# Mutating an antibody Fv against a Ylxp-like protein

The target is a Ylxp-like protein from Eubacteriales: MIIGSCKVYMNAPFSHSLKEKRMVVKSLIQKVRNKYNVSIAEVEDQDLHQSIVIGIVAVSTTTSHANSIVQNVVNYIEEISEADVIDSYIEII

The starting Fv, with its heavy (HC) and light (LC) chains each numbered sequentially: VH: QITLKESGPTLVKPTQTLTLTCTFSGFSFTSGLVGISWIRQPPGKALEWLASIYGNDKKVNNPSLKSRLTVTKDTSKNQVVLTMTNMDPVDTATYYCARRDSSGNYFSGLDVWGQGTLVTVSS VL: DIQMTQSPSSLSTSVGDRVTITCRASQGVDNYFAWYQQKPGKAPKLLIYAASTLQSGVASRFSGSGSGTDFTFTISSLQPEDVATYFCQQHDDLPYTFGQGTKLEIK

Computed backbone of the complex, before any changes:
């Protein structure tokens, strides 16, 4: 069993409140869940109104497939998100 | 067993700076999903959230007090420290530290509280 | 700031009675909403989080309902040890705010 994991760091400079940020995060998570079979959640900074940290986990049988799934999710997030992706960190186990 | 305990002075003079320490045990304080909050309760009045600090060292302060508040942590001592400047008699309250762990549920509440420490501001 | 308004401010009733306390938020707070119990001289104790989820180790006579702006806390059958002040709290937006409390006593 191979596990692909990723942490995506994002910034929402347009957000004026924690409520606004949480609406953006909720929408993003739902869109990813609708398109990909992954586990996804906000994993840090849940109480900061301009900082977003998303965790993603995929299960696969090969390292290359696990990496491909996670990379595709990160690319999708960059395309659809109102928030800016600052950095991502991928780990394959 | 998860515990939190507040310590610091119980009597402070007006204009002085208050320093309170929250000593915690029984959990890891390295994740941004775990926060320790400072909350005060004036005698007979509602609870007021002051500030929070997270395991990843991120911080949020109540905007109404933010110029007066500093919150820091010392992971090696399992401590969170609140500093509040320019104390006034209206700041007399019981001060609590409390934990929220969001790792299992984003909607989690403050599940562990310290016993609280009464701080009186009087000349 | 999101104001949390509890009703009633105090309540006196009998052992075995059903108790209902309401809390209204001045803005929607989704399910970032909790109920706490505070006995005299003690720290608050979390009873219910996510509006309706019972905290582990809390008696099943306690329950919560509602979402958005209107929330209800219920004790199905009041026990002597339930004498306390009860607070609602929102943590949907900063600053986090608490209700003013409802003091519950037994006749």
């Amino acid at each position: 069993m191979i596990i692909g994991s990723c942490k995506v760091y994002m910034n929402a400079p347009f957000s004026h409140s924690l409520k606004e940020k949480r609406m953006v995060v909720k929408s993003l998570i739902q869109k990813v869940r609708n398109k990909y079979n992954v586990s996804i959640a906000e994993v840090e900074d849940q109480d900061l109104h301009q900082s977003i940290v998303i965790g993603i986990v995929a299960v696969s049988t090969t390292t290359s497939h696990a990496n491909s799934i996670v990379q595709n999710v990160v690319n999708y997030i960059e395309e659809i998100s109102e928030a800016d992706v600052i950095d991502s960190y991928i780990e394959i186990i | 067993q998860i515990t939190l305990k507040e310590s610091g002075p119980t009597l402070v003079k007006p204009t002085q700076t208050l320093t309170l320490t929250c000593t915690f045990s029984g959990f890891s304080f390295t994740s941004g999903l775990v926060g320790i909050s400072w909350i005060r309760q004036p005698p007979g009045k509602a609870l007021e959230w002051l500030a929070s600090i997270y395991g990843n060292d991120k911080k949020v302060n109540n905007p109404s007090l933010k110029s007066r508040l500093t919150v820091t942590k010392d992971t090696s001592k399992n401590q969170v420290v609140l500093t509040m400047t320019n104390m006034d008699p209206v700041d007399t309250a019981t001060y609590y530290c409390a934990r929220r762990d969001s790792s299992g549920n984003y909607f989690s509440g403050l599940d562990v509280w310290g016993q609280g420490t009464l701080v009186t501001v009087s000349s | 700031d999101i104001q949390m308004t509890q009703s009633p401010s105090s309540l006196s009733t009998s052992v075995g009675d059903r108790v209902t306390i309401t809390c209204r938020a001045s803005q929607g707070v989704d399910n970032y909403f909790a109920w706490y119990q505070q006995k005299p001289g003690k720290a608050p104790k979390l009873l219910i989080y996510a509006a309706s989820t019972l905290q582990s180790g809390v008696a099943s006579r306690f329950s919560g309902s509602g979402s958005g702006t209107d929330f209800t806390f219920t004790i199905s059958s009041l026990q002597p040890e339930d004498v306390a002040t009860y607070f609602c709290q929102q943590h949907d937006d900063l600053p986090y705010t608490f209700g003013q409390g409802t003091k519950l006593e037994i006749k």

All structures and binding outcomes here are computational predictions, and none has been measured.

## Around the target's acidic loop

What happens when HC L33D puts an acid in CDR-H1?

Predicted binding is improved, and this mutant becomes the parent sequence. Leucine rests against target V43, whereas aspartate only grazes V43 through Q46. The benefit may be indirect: HC G32 gains a backbone hydrogen bond with target D45, and HC K58 bonds to target S51.

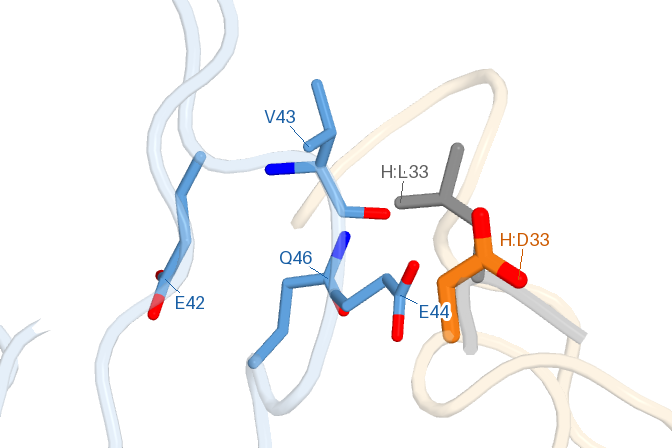
HC L33D near target E42, V43, E44 and Q46, with the old side chain gray, the new one orange and target residues blue. Dashes in these pictures mark polar contacts in a single prediction; a bond that most other predictions lack is treated as absent in the text.

How does replacing two tyrosines, HC Y54H/LC Y96I, affect the complex?

The modelled interaction gets much weaker. In the parent sequence, HC Y54 hydrogen-bonds to target D47 and lies against L48, while LC Y96 meets target L18. The mutant cannot be placed reliably, and neither mutation can be blamed alone.

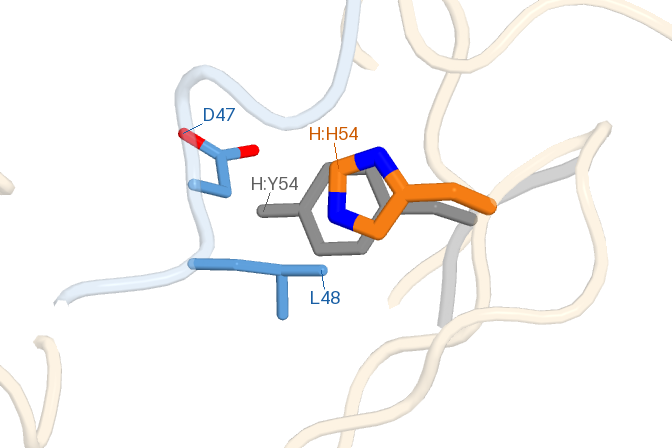
HC Y54H beside target D47 and L48.

Does the extra methyl group of HC S102T matter?

Predicted binding is reduced. Both side chains hydrogen-bond to target Q46, but only serine also nestles against it, suggesting that branched threonine fits less well.

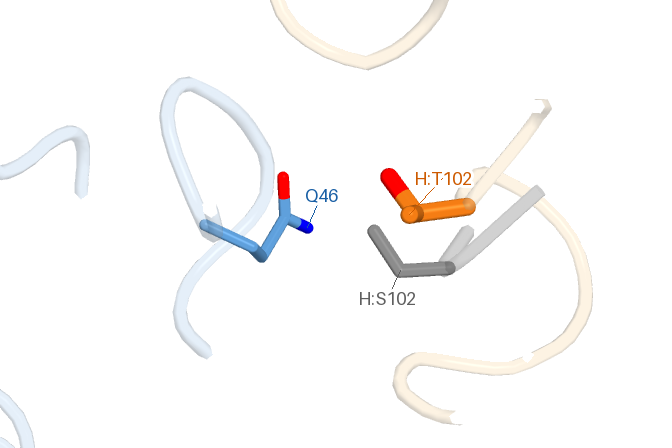
HC S102T beside target Q46.

## The flanks of the site

What follows from LC G28K/L94I?

Predicted binding is essentially unchanged, so the parent sequence stays. LC position 28 bonds to target K19 through its backbone, which lysine also supplies. At LC position 94, either side chain merely brushes target L18.

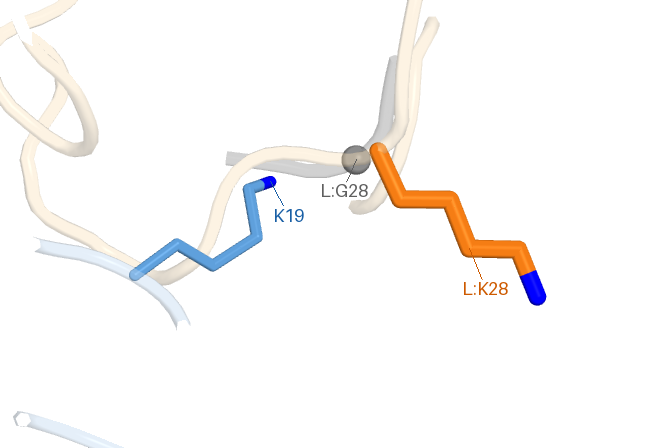
LC G28K beside target K19.

How does CDR-H1 respond to HC G32H/D33Y?

This mutant is far less likely to bind, by the model, and has no dependable pose. HC G32 pairs backbone to backbone with target D45 in the parent sequence, a close approach that two added rings may obstruct.

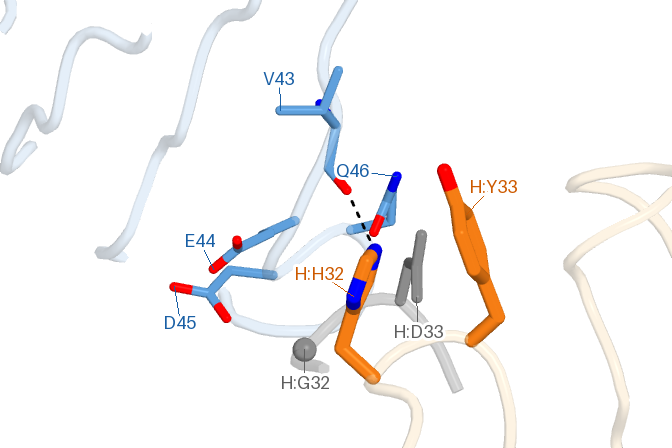
HC G32H/D33Y near target V43 through Q46.

What is the effect of removing two charges with HC K59S/LC D30G?

The modelled interaction stays about the same, and the pair is not kept. HC K59 only skims target L48, as does serine, and LC D30 has just a marginal contact with target K26 to lose.

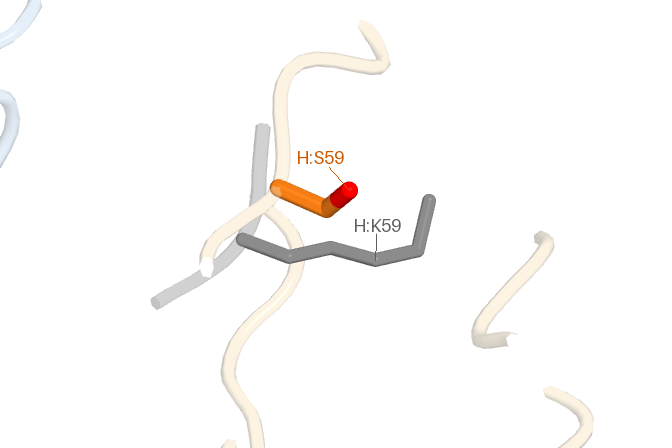
HC K59S, with no target residue close enough to draw.

## Between the target's loop and helix

What comes of redistributing charge with HC R100K/HC F107E/LC Y96R?

The modelled interaction gets stronger, and all three mutations enter the parent sequence. In a shifted pose, HC K100 keeps the salt bridge to target D47 without arginine's closeness to the positive target R22. HC E107 pairs with R22, where phenylalanine had no stable contact. LC R96 trades tyrosine's contact with target L18 for a salt bridge to D47 and a bond to its backbone. Better charge matching is a plausible cause, though the individual contributions are unresolved.

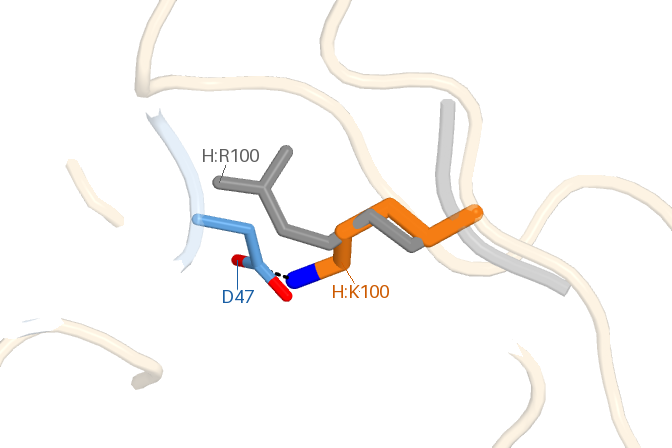
HC R100K beside target D47, with the old binder laid onto the new pose.

What does deleting a hydroxyl with HC S103A do?

Predicted binding is reduced. Serine only grazes target Q46 and alanine makes no lasting contact, which hardly explains the result. HC G32 and D33 also lose contact with target E44, so the effect may be indirect.

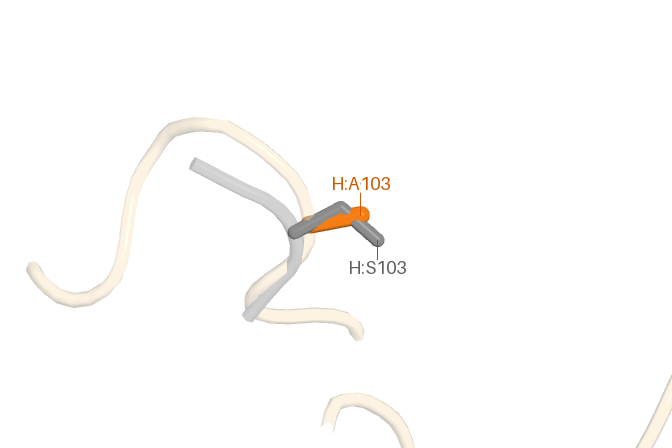
HC S103A, with the old binder laid onto the new pose and no target residue near enough to draw.

How does LC Y32A fare?

By the model, it is less likely to bind. Tyrosine lies against target L18 and K19 and hydrogen-bonds to R22. Alanine reaches none of them, suggesting that the ring and its hydroxyl help hold this helix.

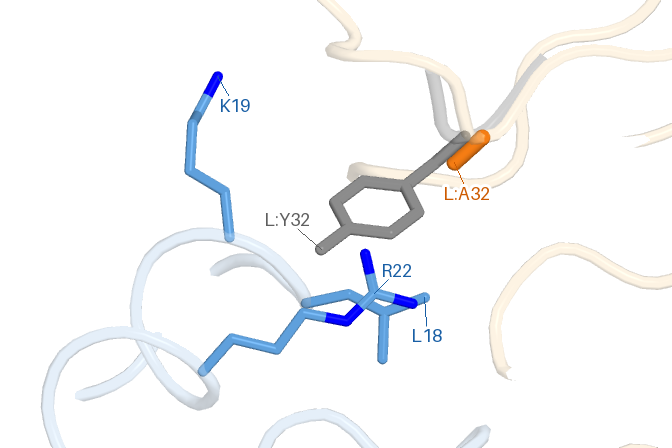
LC Y32A beside target L18, K19 and R22.

Suppose two reversions accompany a new mutation, in HC D33L/HC K100R/LC D92L: what results?

Predicted binding is sharply reduced, and no trustworthy pose emerges. LC D92 forms a salt bridge with target K19 and bonds to the backbone of L18 and K19, polar work that a leucine side chain cannot do. The reversions also alter residues touching target E44 and D47, so the cause may be shared.

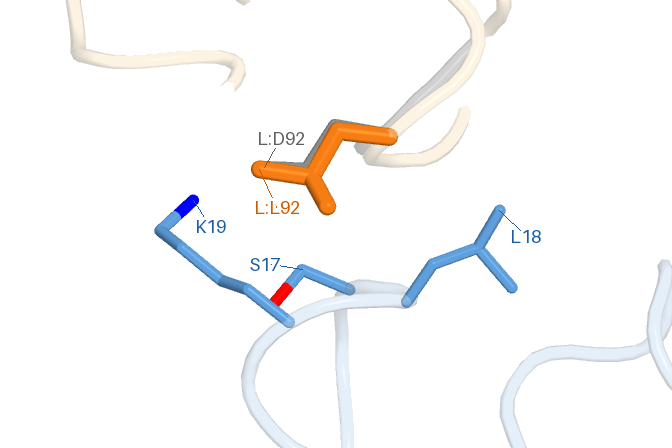
LC D92L near target S17, L18 and K19, with the mutant laid onto the earlier pose.

What if HC Y106D swaps a ring for an acid?

Predicted binding is about level, and the parent sequence stands. Tyrosine touches target L18, K21, R22, E42 and Q46. In a shifted pose, aspartate pairs with R22 but sits near the negative E42, and HC E107 loses its own bridge to R22. Gains and losses appear to cancel.

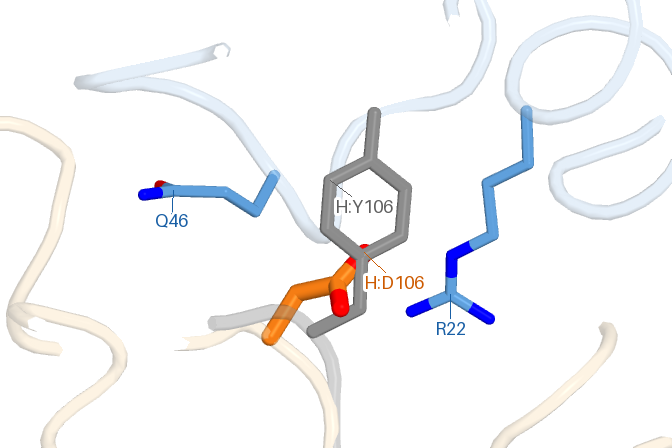
HC Y106D beside target R22 and Q46, with the old binder laid onto the new pose.

Where does HC S31E/N56Y lead?

The modelled interaction gets weaker. HC N56 hydrogen-bonds to target D45, whereas tyrosine leans on E44 and D45 and bonds to the latter's backbone. HC E31 finds no partner. The pose moves, and HC G32, D33 and Y54 lose contacts with the target loop, which may outweigh the additions.

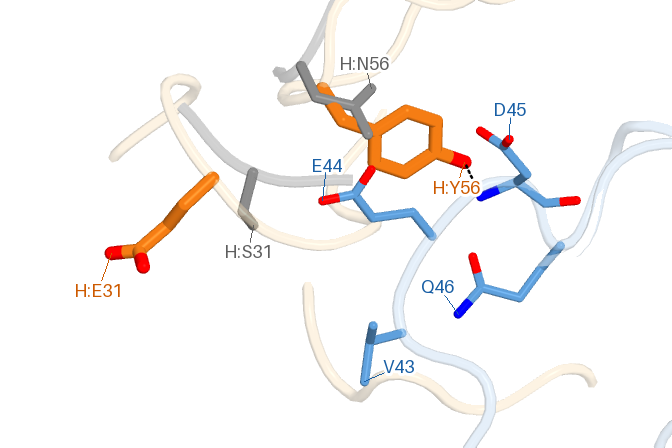
HC S31E/N56Y near target V43 through Q46, with the old binder laid onto the new pose.

What do HC Y106A/LC N31D do together?

Predicted binding is greatly improved, giving a new parent sequence. HC A106 retains only the contact with target Q46, while LC D31 forms a salt bridge to target R22 where asparagine had no steady partner. HC D33 also gains hydrogen bonds to target D45 and Q46. Removing the ring may let the loop settle while the acid secures R22, but neither mutation is tested alone.

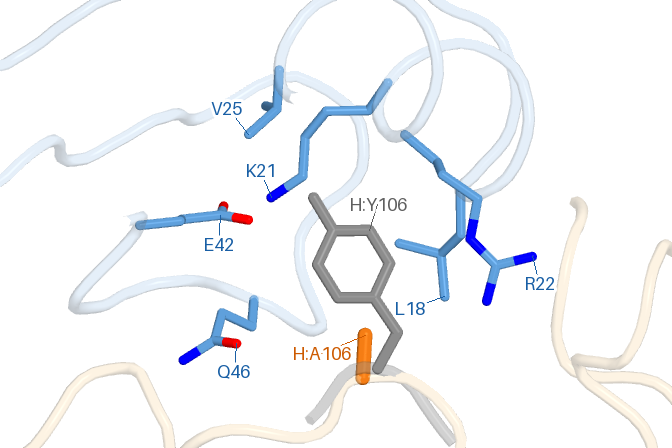
HC Y106A among target L18, K21, R22, V25, E42 and Q46.

## The light chain along the helix

What is the result of LC D31R/Y32I/L94I?

The mutant is less likely to bind, by the model. LC R31 loses the salt bridge to target R22, and LC I32 only skims the helix that tyrosine covers. Either residue at LC position 94 touches target H49, so the first two mutations are the likelier causes.

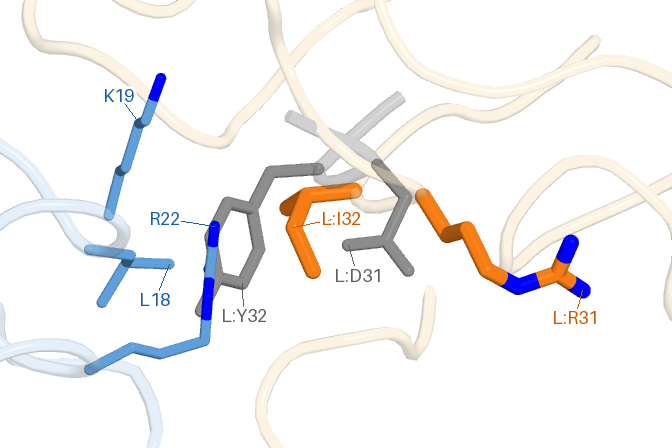
LC D31R/Y32I beside target L18, K19 and R22.

How do the hydrophobic replacements LC G28L/H91F behave?

Predicted binding is reduced. LC L28 preserves the backbone bond to target K19, and LC F91, like histidine, grazes target L18, losing only a faint touch on D47. These contacts leave the decline unexplained.

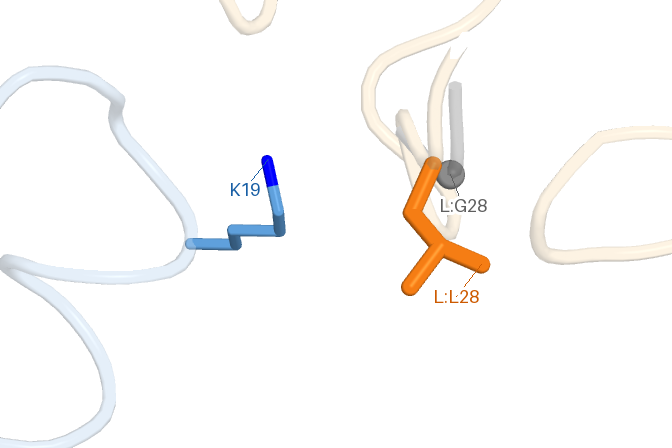
LC G28L beside target K19.

## The heavy chain along the loop

What happens in CDR-H3 with HC G104Y/N105Q?

The modelled interaction gets far weaker. Both original residues lightly touch target Q46. Tyrosine instead meets target A41, and glutamine has no stable contact. The pose shifts and HC G32 and D33 lose contacts with target E44 and D45, perhaps because CDR-H3 needs glycine's small size or flexibility.

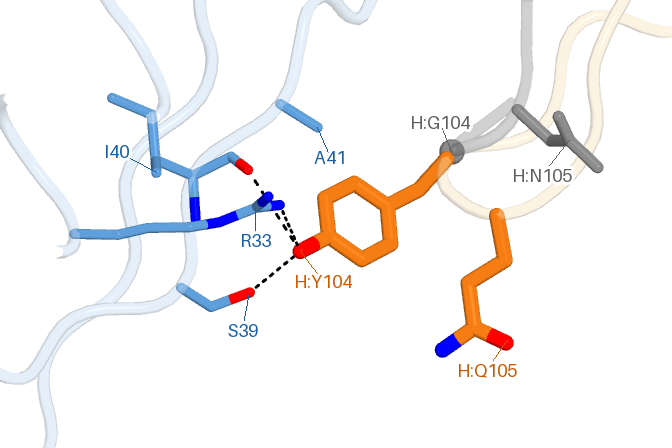
HC G104Y/N105Q near target R33, S39, I40 and A41, with the old binder laid onto the new pose.

What does neutralizing two acids with HC D33N/LC D93A bring?

Predicted binding is improved, and both mutations are kept. HC N33 still lies against target E44, but bonds to the backbone of V43 instead of D45 and Q46. HC G32 gains a backbone bond with target D45, while LC A93 loosens the contact with target S17. A neutral amide may suit this acidic loop, although its effect is not isolated.

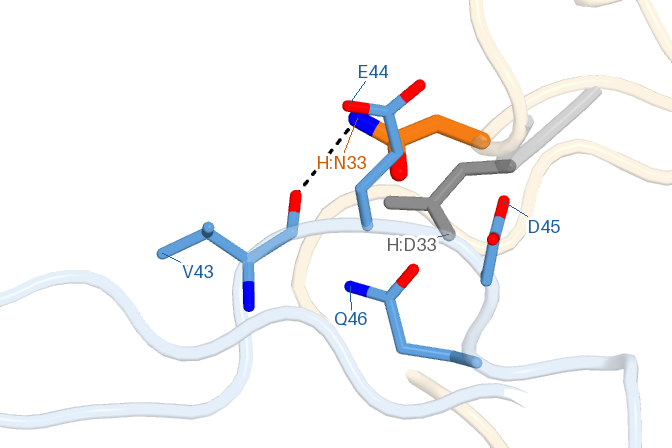
HC D33N beside target V43 through Q46.

## The interface as a whole

The best design carries HC L33N/R100K/Y106A/F107E and LC N31D/D93A/Y96R, and by the model it is far more likely to bind than the starting Fv: VH: QITLKESGPTLVKPTQTLTLTCTFSGFSFTSGNVGISWIRQPPGKALEWLASIYGNDKKVNNPSLKSRLTVTKDTSKNQVVLTMTNMDPVDTATYYCARKDSSGNAESGLDVWGQGTLVTVSS VL: DIQMTQSPSSLSTSVGDRVTITCRASQGVDDYFAWYQQKPGKAPKLLIYAASTLQSGVASRFSGSGSGTDFTFTISSLQPEDVATYFCQQHDALPRTFGQGTKLEIK

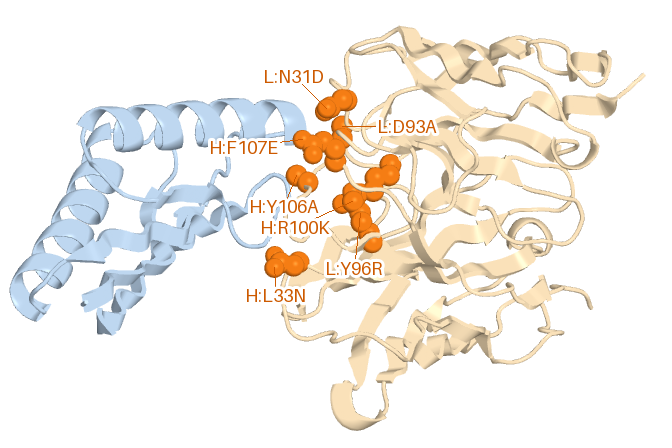
The final complex, with the target pale blue, the binder pale orange and side chains that differ from the start as orange spheres.

The predictions favor matching two oppositely charged target patches. On the helix, target K19 and R22 suit acids at LC 31, LC 92 and HC 107, with tyrosine at LC 32. In the loop, target D45 and D47 suit basic residues at HC 58, HC 100 and LC 96, supported by hydrogen bonds from HC Y54 and N56.

Near that loop, the predictions favor compact residues: glycine at HC 32 and 104, asparagine at HC 33, serine at HC 102 and 103, and alanine at HC 106. Many of these preferences rest on combined mutations. The changes to avoid, by the model, are crowding the loop with new aromatic rings, trimming LC Y32, and replacing the acids at LC 31 and 92 with basic or hydrophobic side chains.